Client: The target is the addiction module toxin RelE, from unclassified Acidobacteriota: MSWTVSYTETAAKAIRKLDPQVKARVRAAIDALREDPHRGKSLQLTLKGLYSWRTGDWRILYRIEAQKIQILVITVGHRREVYDRIRELLK

The starting nanobody, numbered sequentially, is: QVQLQESGGGLVQPGGSLRLSCAASGTTNPPLLLGWYRQAPGKERELVASITVYGRTKYAESVEGRFTISRDNVKNTLYLQMNSLKPEDTAMYYCRDIIFESWGQGTQVTVSS

Structure prediction before any mutation:
């Protein structure tokens, strides 16, 4: 079963700004999630309900829409920074 | 995708009150961050108030003390109690899931003397 992938505008902008080599790896990592999105890490505490998937030092944050067999990518970023915007919005 | 449907708008005199509602559906987990935005004719949409799934609220300076945002995580419903309404509050009001960047259709609030 292959899941569809959609992107928020924030995620699309983040991916477009990536270095081409990093962008290719991120897209390949997202493609891997289409086979089983539960492979990612289920986040806890203030981020409960979201998942994180990694490629190298980069993280893909997403939600699983099981009823629609859909993955919604909400942001992509370096592991040290990827949570900062969401935590700031929730602060 | 979360679906959002606003209701409760209408015509009211200055000093009056309205209560807006927004039903969120199509999700199993309550949205992490919900907000009310408004857009007056010829202006950009602006954030009016937001509330986290844990109940922490923020307000635009122009509405603080007059508006109260709240939510019911069991019903997945967002509310905006608007008191002491002014003509400046006239706008289309939109419900938003801020993290997932989804919008409702909007509900019109008109405050006229």
């Amino acid at each position: 079963m292959s899941w569809t992938v959609s992107y928020t505008e924030t995620a699309a902008k983040a991916i477009r700004k990536l270095d081409p080599q990093v962008k290719a790896r991120v897209r390949a990592a997202i493609d891997a999630l289409r086979e089983d999105p539960h492979r990612g890490k289920s986040l806890q505490l203030t981020l409960k309900g979201l998942y994180s998937w990694r490629t190298g030092d980069w993280r893909i944050l997403y939600r699983i829409e099981a009823q629609k067999i859909q993955i919604l990518v909400i942001t992509v970023g370096h592991r040290r920074e990827v949570y900062d915007r969401i935590r700031e919005l929730l602060k | 995708q979360v679906q959002l449907q606003e209701s409760g708008g209408g015509l009211v005199q200055p000093g009056g009150s309205l209560r807006l509602s927004c039903a969120a559906s199509g999700t199993t987990n309550p949205p992490l961050l919900l907000g009310w935005y408004r857009q007056a004719p010829g202006k950009e949409r602006e954030l009016v108030a937001s509330i986290t799934v844990y109940g922490r609220t923020k307000y635009a300076e122009s509405v603080e003390g007059r508006f109260t945002i709240s939510r019911d995580n069991v019903k997945n419903t967002l509310y905006l109690q608007m008191n002491s309404l002014k003509p400046e509050d006239t706008a289309m009001y939109y419900c938003r899931d801020i993290i997932f960047e989804s919008w409702g259709q909007g509900t019109q609030v008109t405050v006229s003397s």

Consultant: Every structure and binding outcome here is computed rather than measured.

Client: Is this binder improved by F100L, in CDR3?

Consultant: It appears so, and this becomes the baseline. The phenylalanine lies against target L50, R63, L72 and I74. Leucine gives up L50 but keeps the rest, while binder I99 gains target I74 and I86. The smaller side chain may let its neighbor settle against this hydrophobic patch.

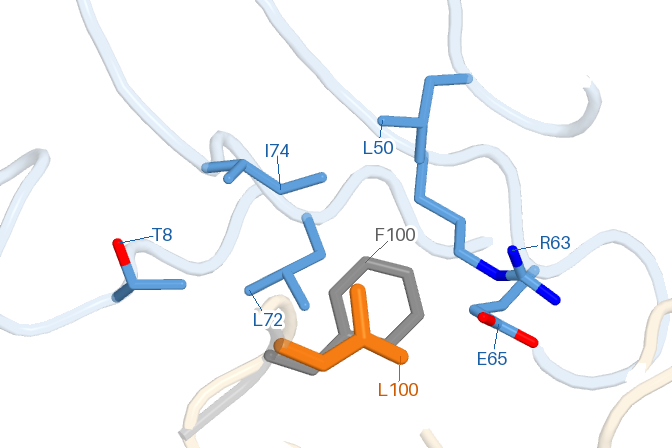
F100L near target L50, R63, L72 and I74, with the old side chain gray, the new orange and the target blue. These views use one predicted model apiece and draw its polar contacts as dashes; only those that persist from model to model count as bonds in the text.

Client: Judge I99S, next door: does binding drop?

Consultant: Yes, predicted binding drops sharply. Isoleucine covers target I74 and I86, whereas with serine no reliable complex emerges. A small polar group probably leaves that greasy surface uncovered.

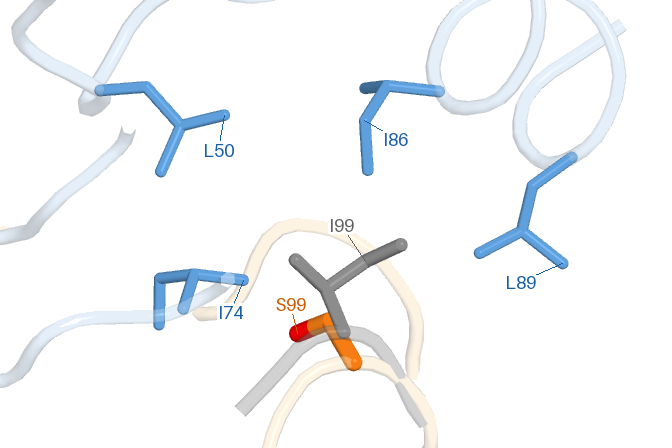
I99S near target I74 and I86.

Client: What is the expected outcome of G26S+Y54G+K58E?

Consultant: Probably diminished binding. In CDR2, the binder loses hydrogen bonds from Y54 to the backbone of target L45 and T46, and from K58 to that of target K91. CDR1's S26 only grazes target R63, and binder Q1 and T27 lose hydrogen bonds too. No single change can be blamed.

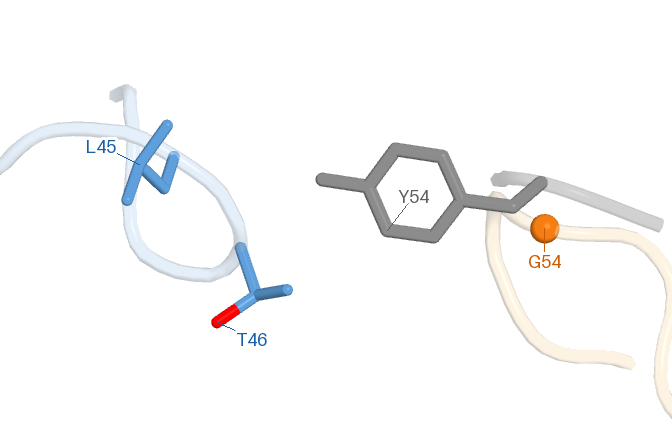
Y54G near target L45 and T46.

Client: Does T28W+K58D+I99W improve the binder?

Consultant: It appears not; predicted binding is far worse, with no dependable placement. CDR1's T28 has no lasting contact to lose, but aspartate cannot donate lysine's hydrogen bond to target K91, and tryptophan may crowd target I74 and I86.

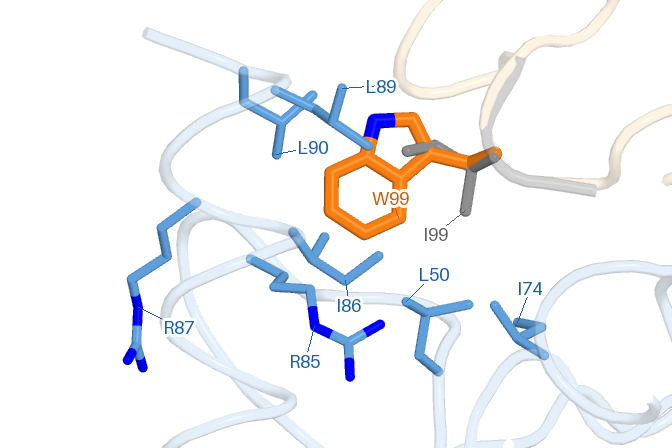
I99W laid onto the baseline pose, near target I74 and I86.

Client: Does binding drop with L33W+T52E+K58R?

Consultant: Yes, steeply in the prediction, and the docking becomes uncertain. In the baseline, CDR1's L33 touches target L89 and CDR2's T52 touches target L90. Bulk or charge beside these leucines could be responsible, though arginine's effect at binder 58 cannot be separated out.

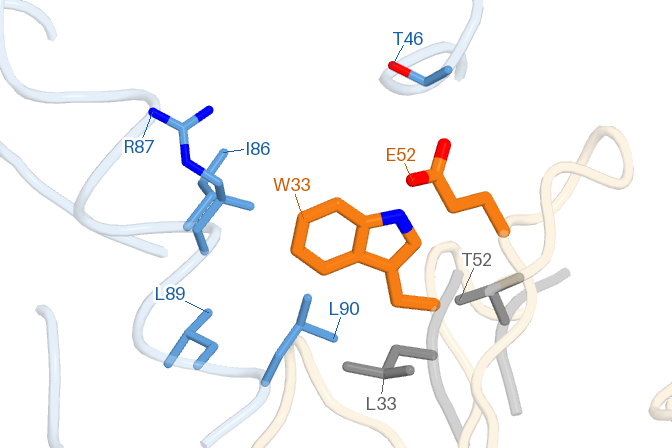
L33W and T52E near target L89 and L90.

Client: What should I expect from L32F+T52S+I99F?

Consultant: Probably weaker binding. CDR1's F32 adds target L47 and L90 to L50, binder F99 adds target L50, and binder S52 hydrogen-bonds to the target L90 backbone. However, binder Q1, Y54 and K58 lose bonds to the backbone of the partner or, for Q1, to target K68. The rings may gain contact at the expense of fit elsewhere.

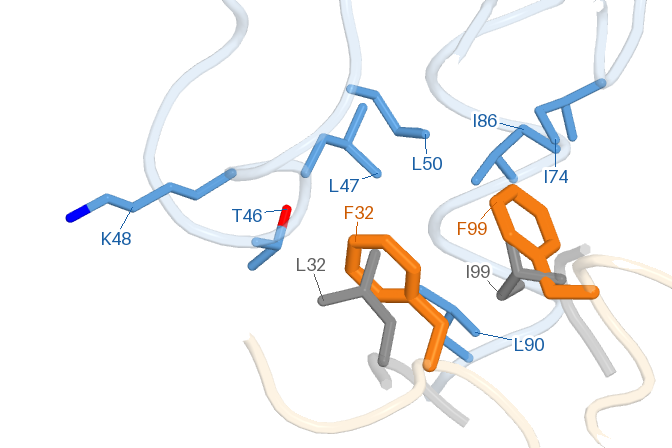
L32F and I99F near target L47, L50, I74 and L90.

Client: Is the binder improved by L33I?

Consultant: It appears not; predicted binding worsens. Isoleucine keeps target L89 and adds L90, but binder K58 loses its bond to target K91. Branching nearer the backbone may nudge the target's tail out of position.

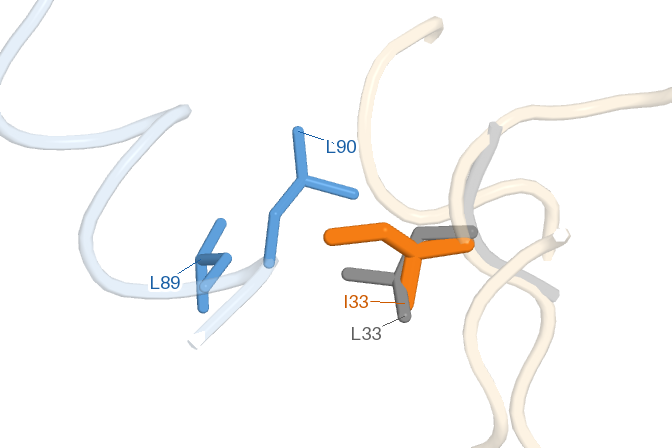
L33I near target L89 and L90.

Client: Judge L33P+Y54Q+R56Y: does binding fall?

Consultant: Yes, a large fall is predicted, with no credible arrangement. The changes replace the binder's leucine against target L89, its tyrosine against T46, and a CDR2 arginine that only brushes target L90 and K91. Proline might also distort the binder's backbone.

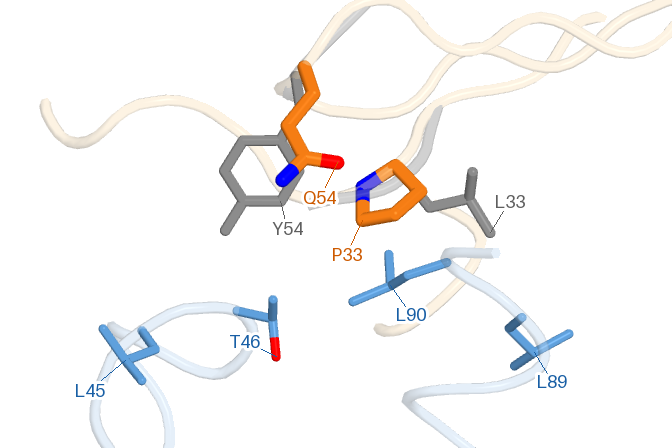
Y54Q and L33P laid onto the baseline pose, near target L45, T46, L89 and L90.

Client: What is the expected outcome of L32I+Y54G+R56N?

Consultant: Probably improved binding, and this is the new baseline. Binder I32 reaches target L47 and L90 as well as L50, binder N29 meets target G49, and binder L33 adds target L90. Binder G54 gives up the tyrosine's hydrogen bonds, N56 stays marginal, and Q1, I99 and L100 shed some contact. Trimming CDR2 may let CDR1 sit closer.

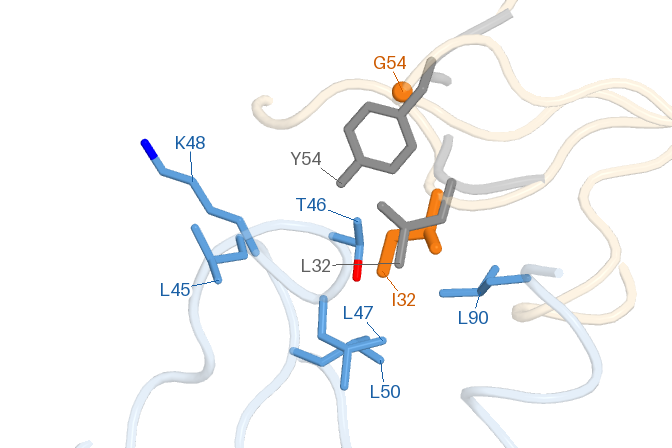
L32I and Y54G near target L45, T46, L47, L50 and L90.

Client: Does the reversal I32L improve it?

Consultant: It appears not; predicted binding is about the same, so I32 stays. Leucine also reaches target L47, L50 and L90, though binder N29 leaves target G49. This suggests the previous gain comes from the CDR2 changes, singly or together.

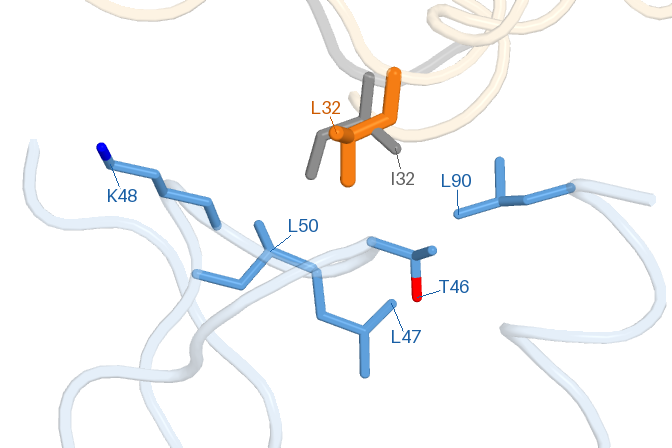
I32L near target L47, L50 and L90.

Client: Does binding drop with L33A+L100I+E101T?

Consultant: Yes, heavily in the prediction, and no trustworthy complex forms. Alanine shortens the side chain facing target L89 and L90, and isoleucine reshapes the one facing R63 and L72. Threonine replaces the CDR3 glutamate that hydrogen-bonds to target E9 and T10. Any of these could matter.

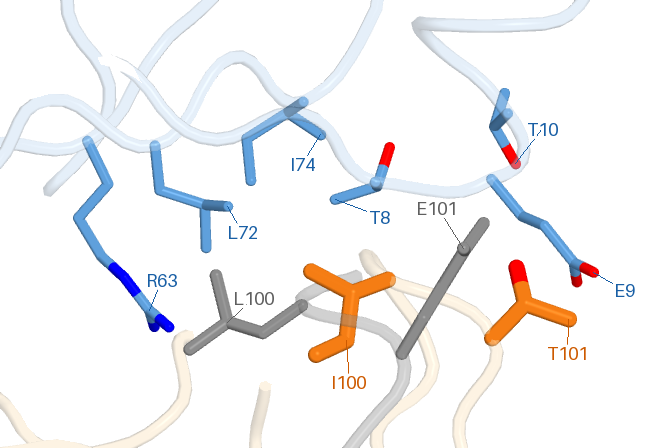
L100I and E101T near target E9, T10, R63 and L72.

Client: What do you expect from T28S+I32Y+V53G?

Consultant: Probably much weaker binding. Binder Y32 bonds to the target K48 backbone but loses L47, while binder S28 and CDR2's G53 lose faint contacts. Binder L33 also leaves target L90, and K58 loses its hydrogen bond. The ring may be too large here, although it is not tested alone.

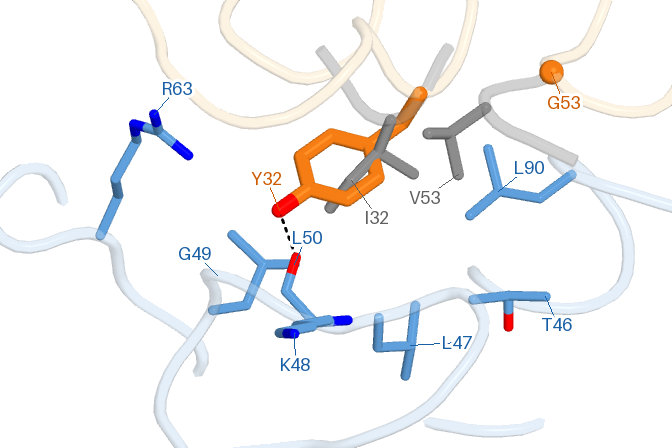
I32Y and V53G near target T46, L47, K48 and L50.

Client: Is V53A+K58V+L100G an improvement?

Consultant: It appears not; predicted binding is far worse and the binder shifts. Its G100 only skims target R63 and L72, V58 cannot make lysine's bond to target K91, and A53 loses a slight touch on target T46. Binder T27 also loses its bond to R63. Removing the leucine plausibly leaves a cavity.

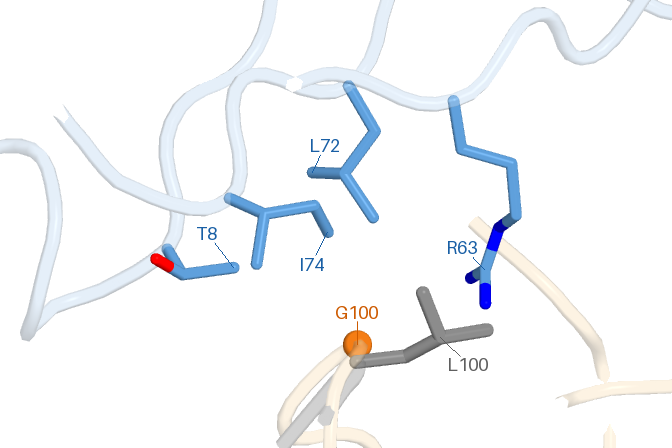
L100G near target T8, R63, L72 and I74.

Client: Judge E101L: does binding drop?

Consultant: Yes, the predicted drop is large, with no settled placement. Glutamate rests against target T8 and E9, and hydrogen-bonds to the backbone of E9 and T10 and to T10's side chain. Its carboxylate probably caps the start of that helix, which leucine cannot do.

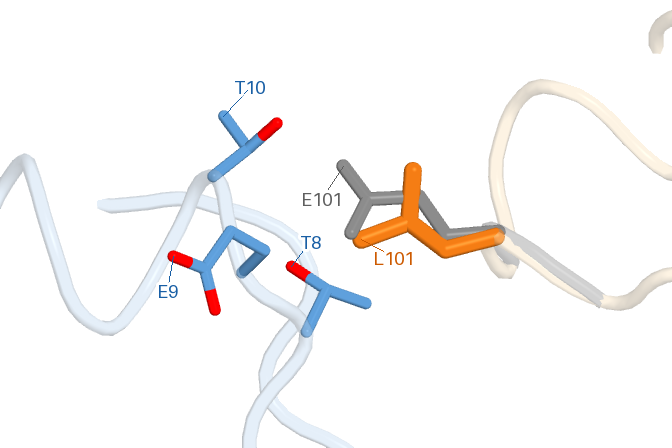
E101L laid onto the baseline pose, near target T8, E9 and T10.

Client: What is the likely outcome of N29L+L33G+I99M?

Consultant: Probably much diminished binding, in a shifted pose. CDR1's L29 moves from target G49 to R63, I64 and E65, and binder M99 trades target I74 for L50, I86 and L90. Binder G33 loses target L89 and hardly reaches L90. New CDR1 hydrogen bonds to target E65 apparently do not compensate.

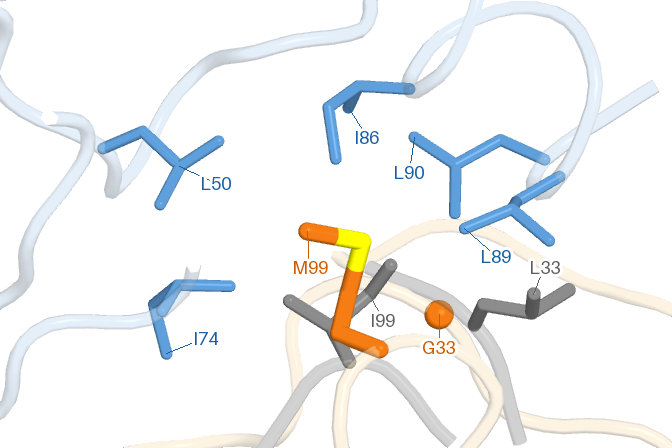
I99M and L33G near target L50, I74, L89 and L90.

Client: Is the binder improved by L33D+T52S+I99T?

Consultant: It appears not; predicted binding is far worse, without a convincing complex. The replaced residues face target L89, L90 and I74, and each becomes more polar. Burying aspartate against leucines would be especially costly, though its share is unknown.

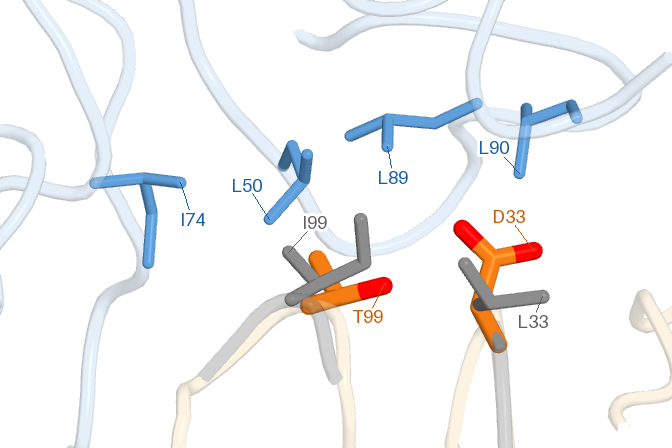
I99T and L33D laid onto the baseline pose, near target I74, L89 and L90.

Client: Does binding drop with T52F?

Consultant: Yes, severely in the prediction, and the binder finds no reliable position. Its threonine sits against target L90, probably with too little room for a ring, however hydrophobic.

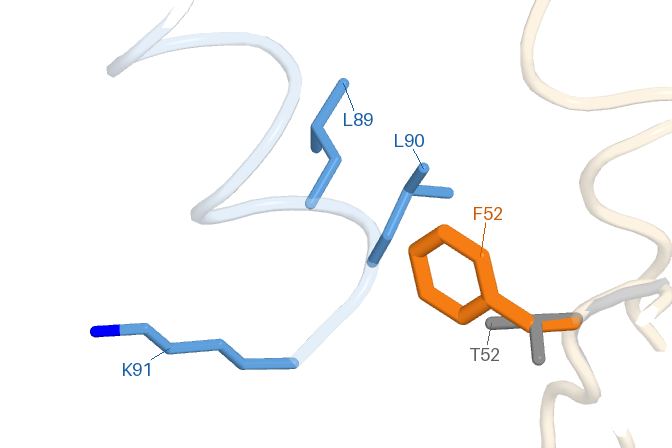
T52F laid onto the baseline pose, near target L89, L90 and K91.

Client: What is the expected outcome of I32V?

Consultant: Probably diminished binding. Valine still touches target L47, L50 and L90, and binder L100 regains target I74, so the contacts do not explain the loss. The shorter side chain may fill the space less snugly.

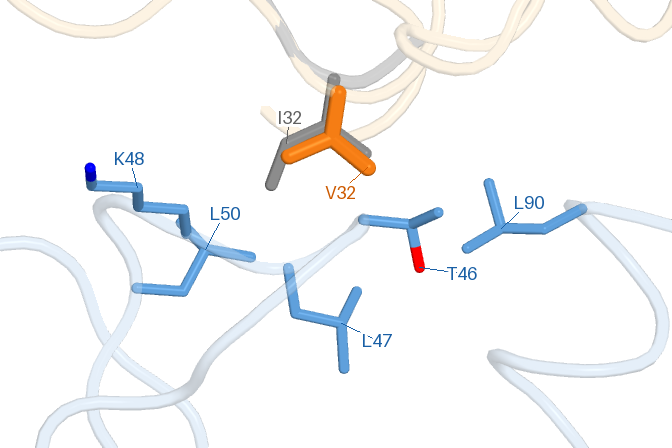
I32V near target L47, L50 and L90.

Client: Which design comes out best?

Consultant: The one carrying L32I+Y54G+R56N+F100L. It is predicted to bind far better than the start, with moderate confidence in its interface.

Its sequence is: QVQLQESGGGLVQPGGSLRLSCAASGTTNPPILLGWYRQAPGKERELVASITVGGNTKYAESVEGRFTISRDNVKNTLYLQMNSLKPEDTAMYYCRDIILESWGQGTQVTVSS

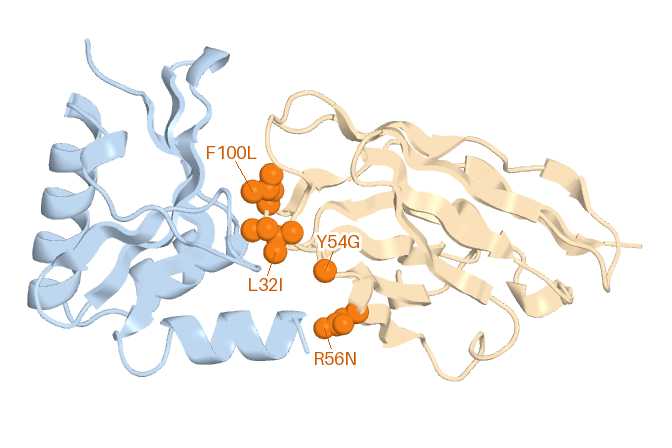
The final complex, with the target pale blue, the binder pale orange and side chains differing from the start as orange spheres.

Client: What does this target want from a binder?

Consultant: The predictions favor medium-sized aliphatic side chains on its hydrophobic surface. That means isoleucine or leucine at binder 32 against target L47, L50 and L90, and leucine at 33 against L89 and L90. In CDR3, they favor isoleucine at 99 against target I74, and leucine at 100 against R63 and L72. Binder 52 suits a compact threonine beside target L90.

Among polar contacts, they favor binder E101 at target E9 and T10. The best design also retains hydrogen bonds from binder T27 to target R63 and from binder K58 to the target K91 backbone, though neither is tested alone. Glycine at binder 54 with asparagine at 56 is favored as a pair.

They argue against a ring at binder 52, serine at 99, valine at 32, isoleucine at 33 and a hydrophobic replacement for E101. Less certainly, since the changes come in groups, they discourage aromatics at 32, 33 and 99, and tiny or charged residues facing the target's leucines.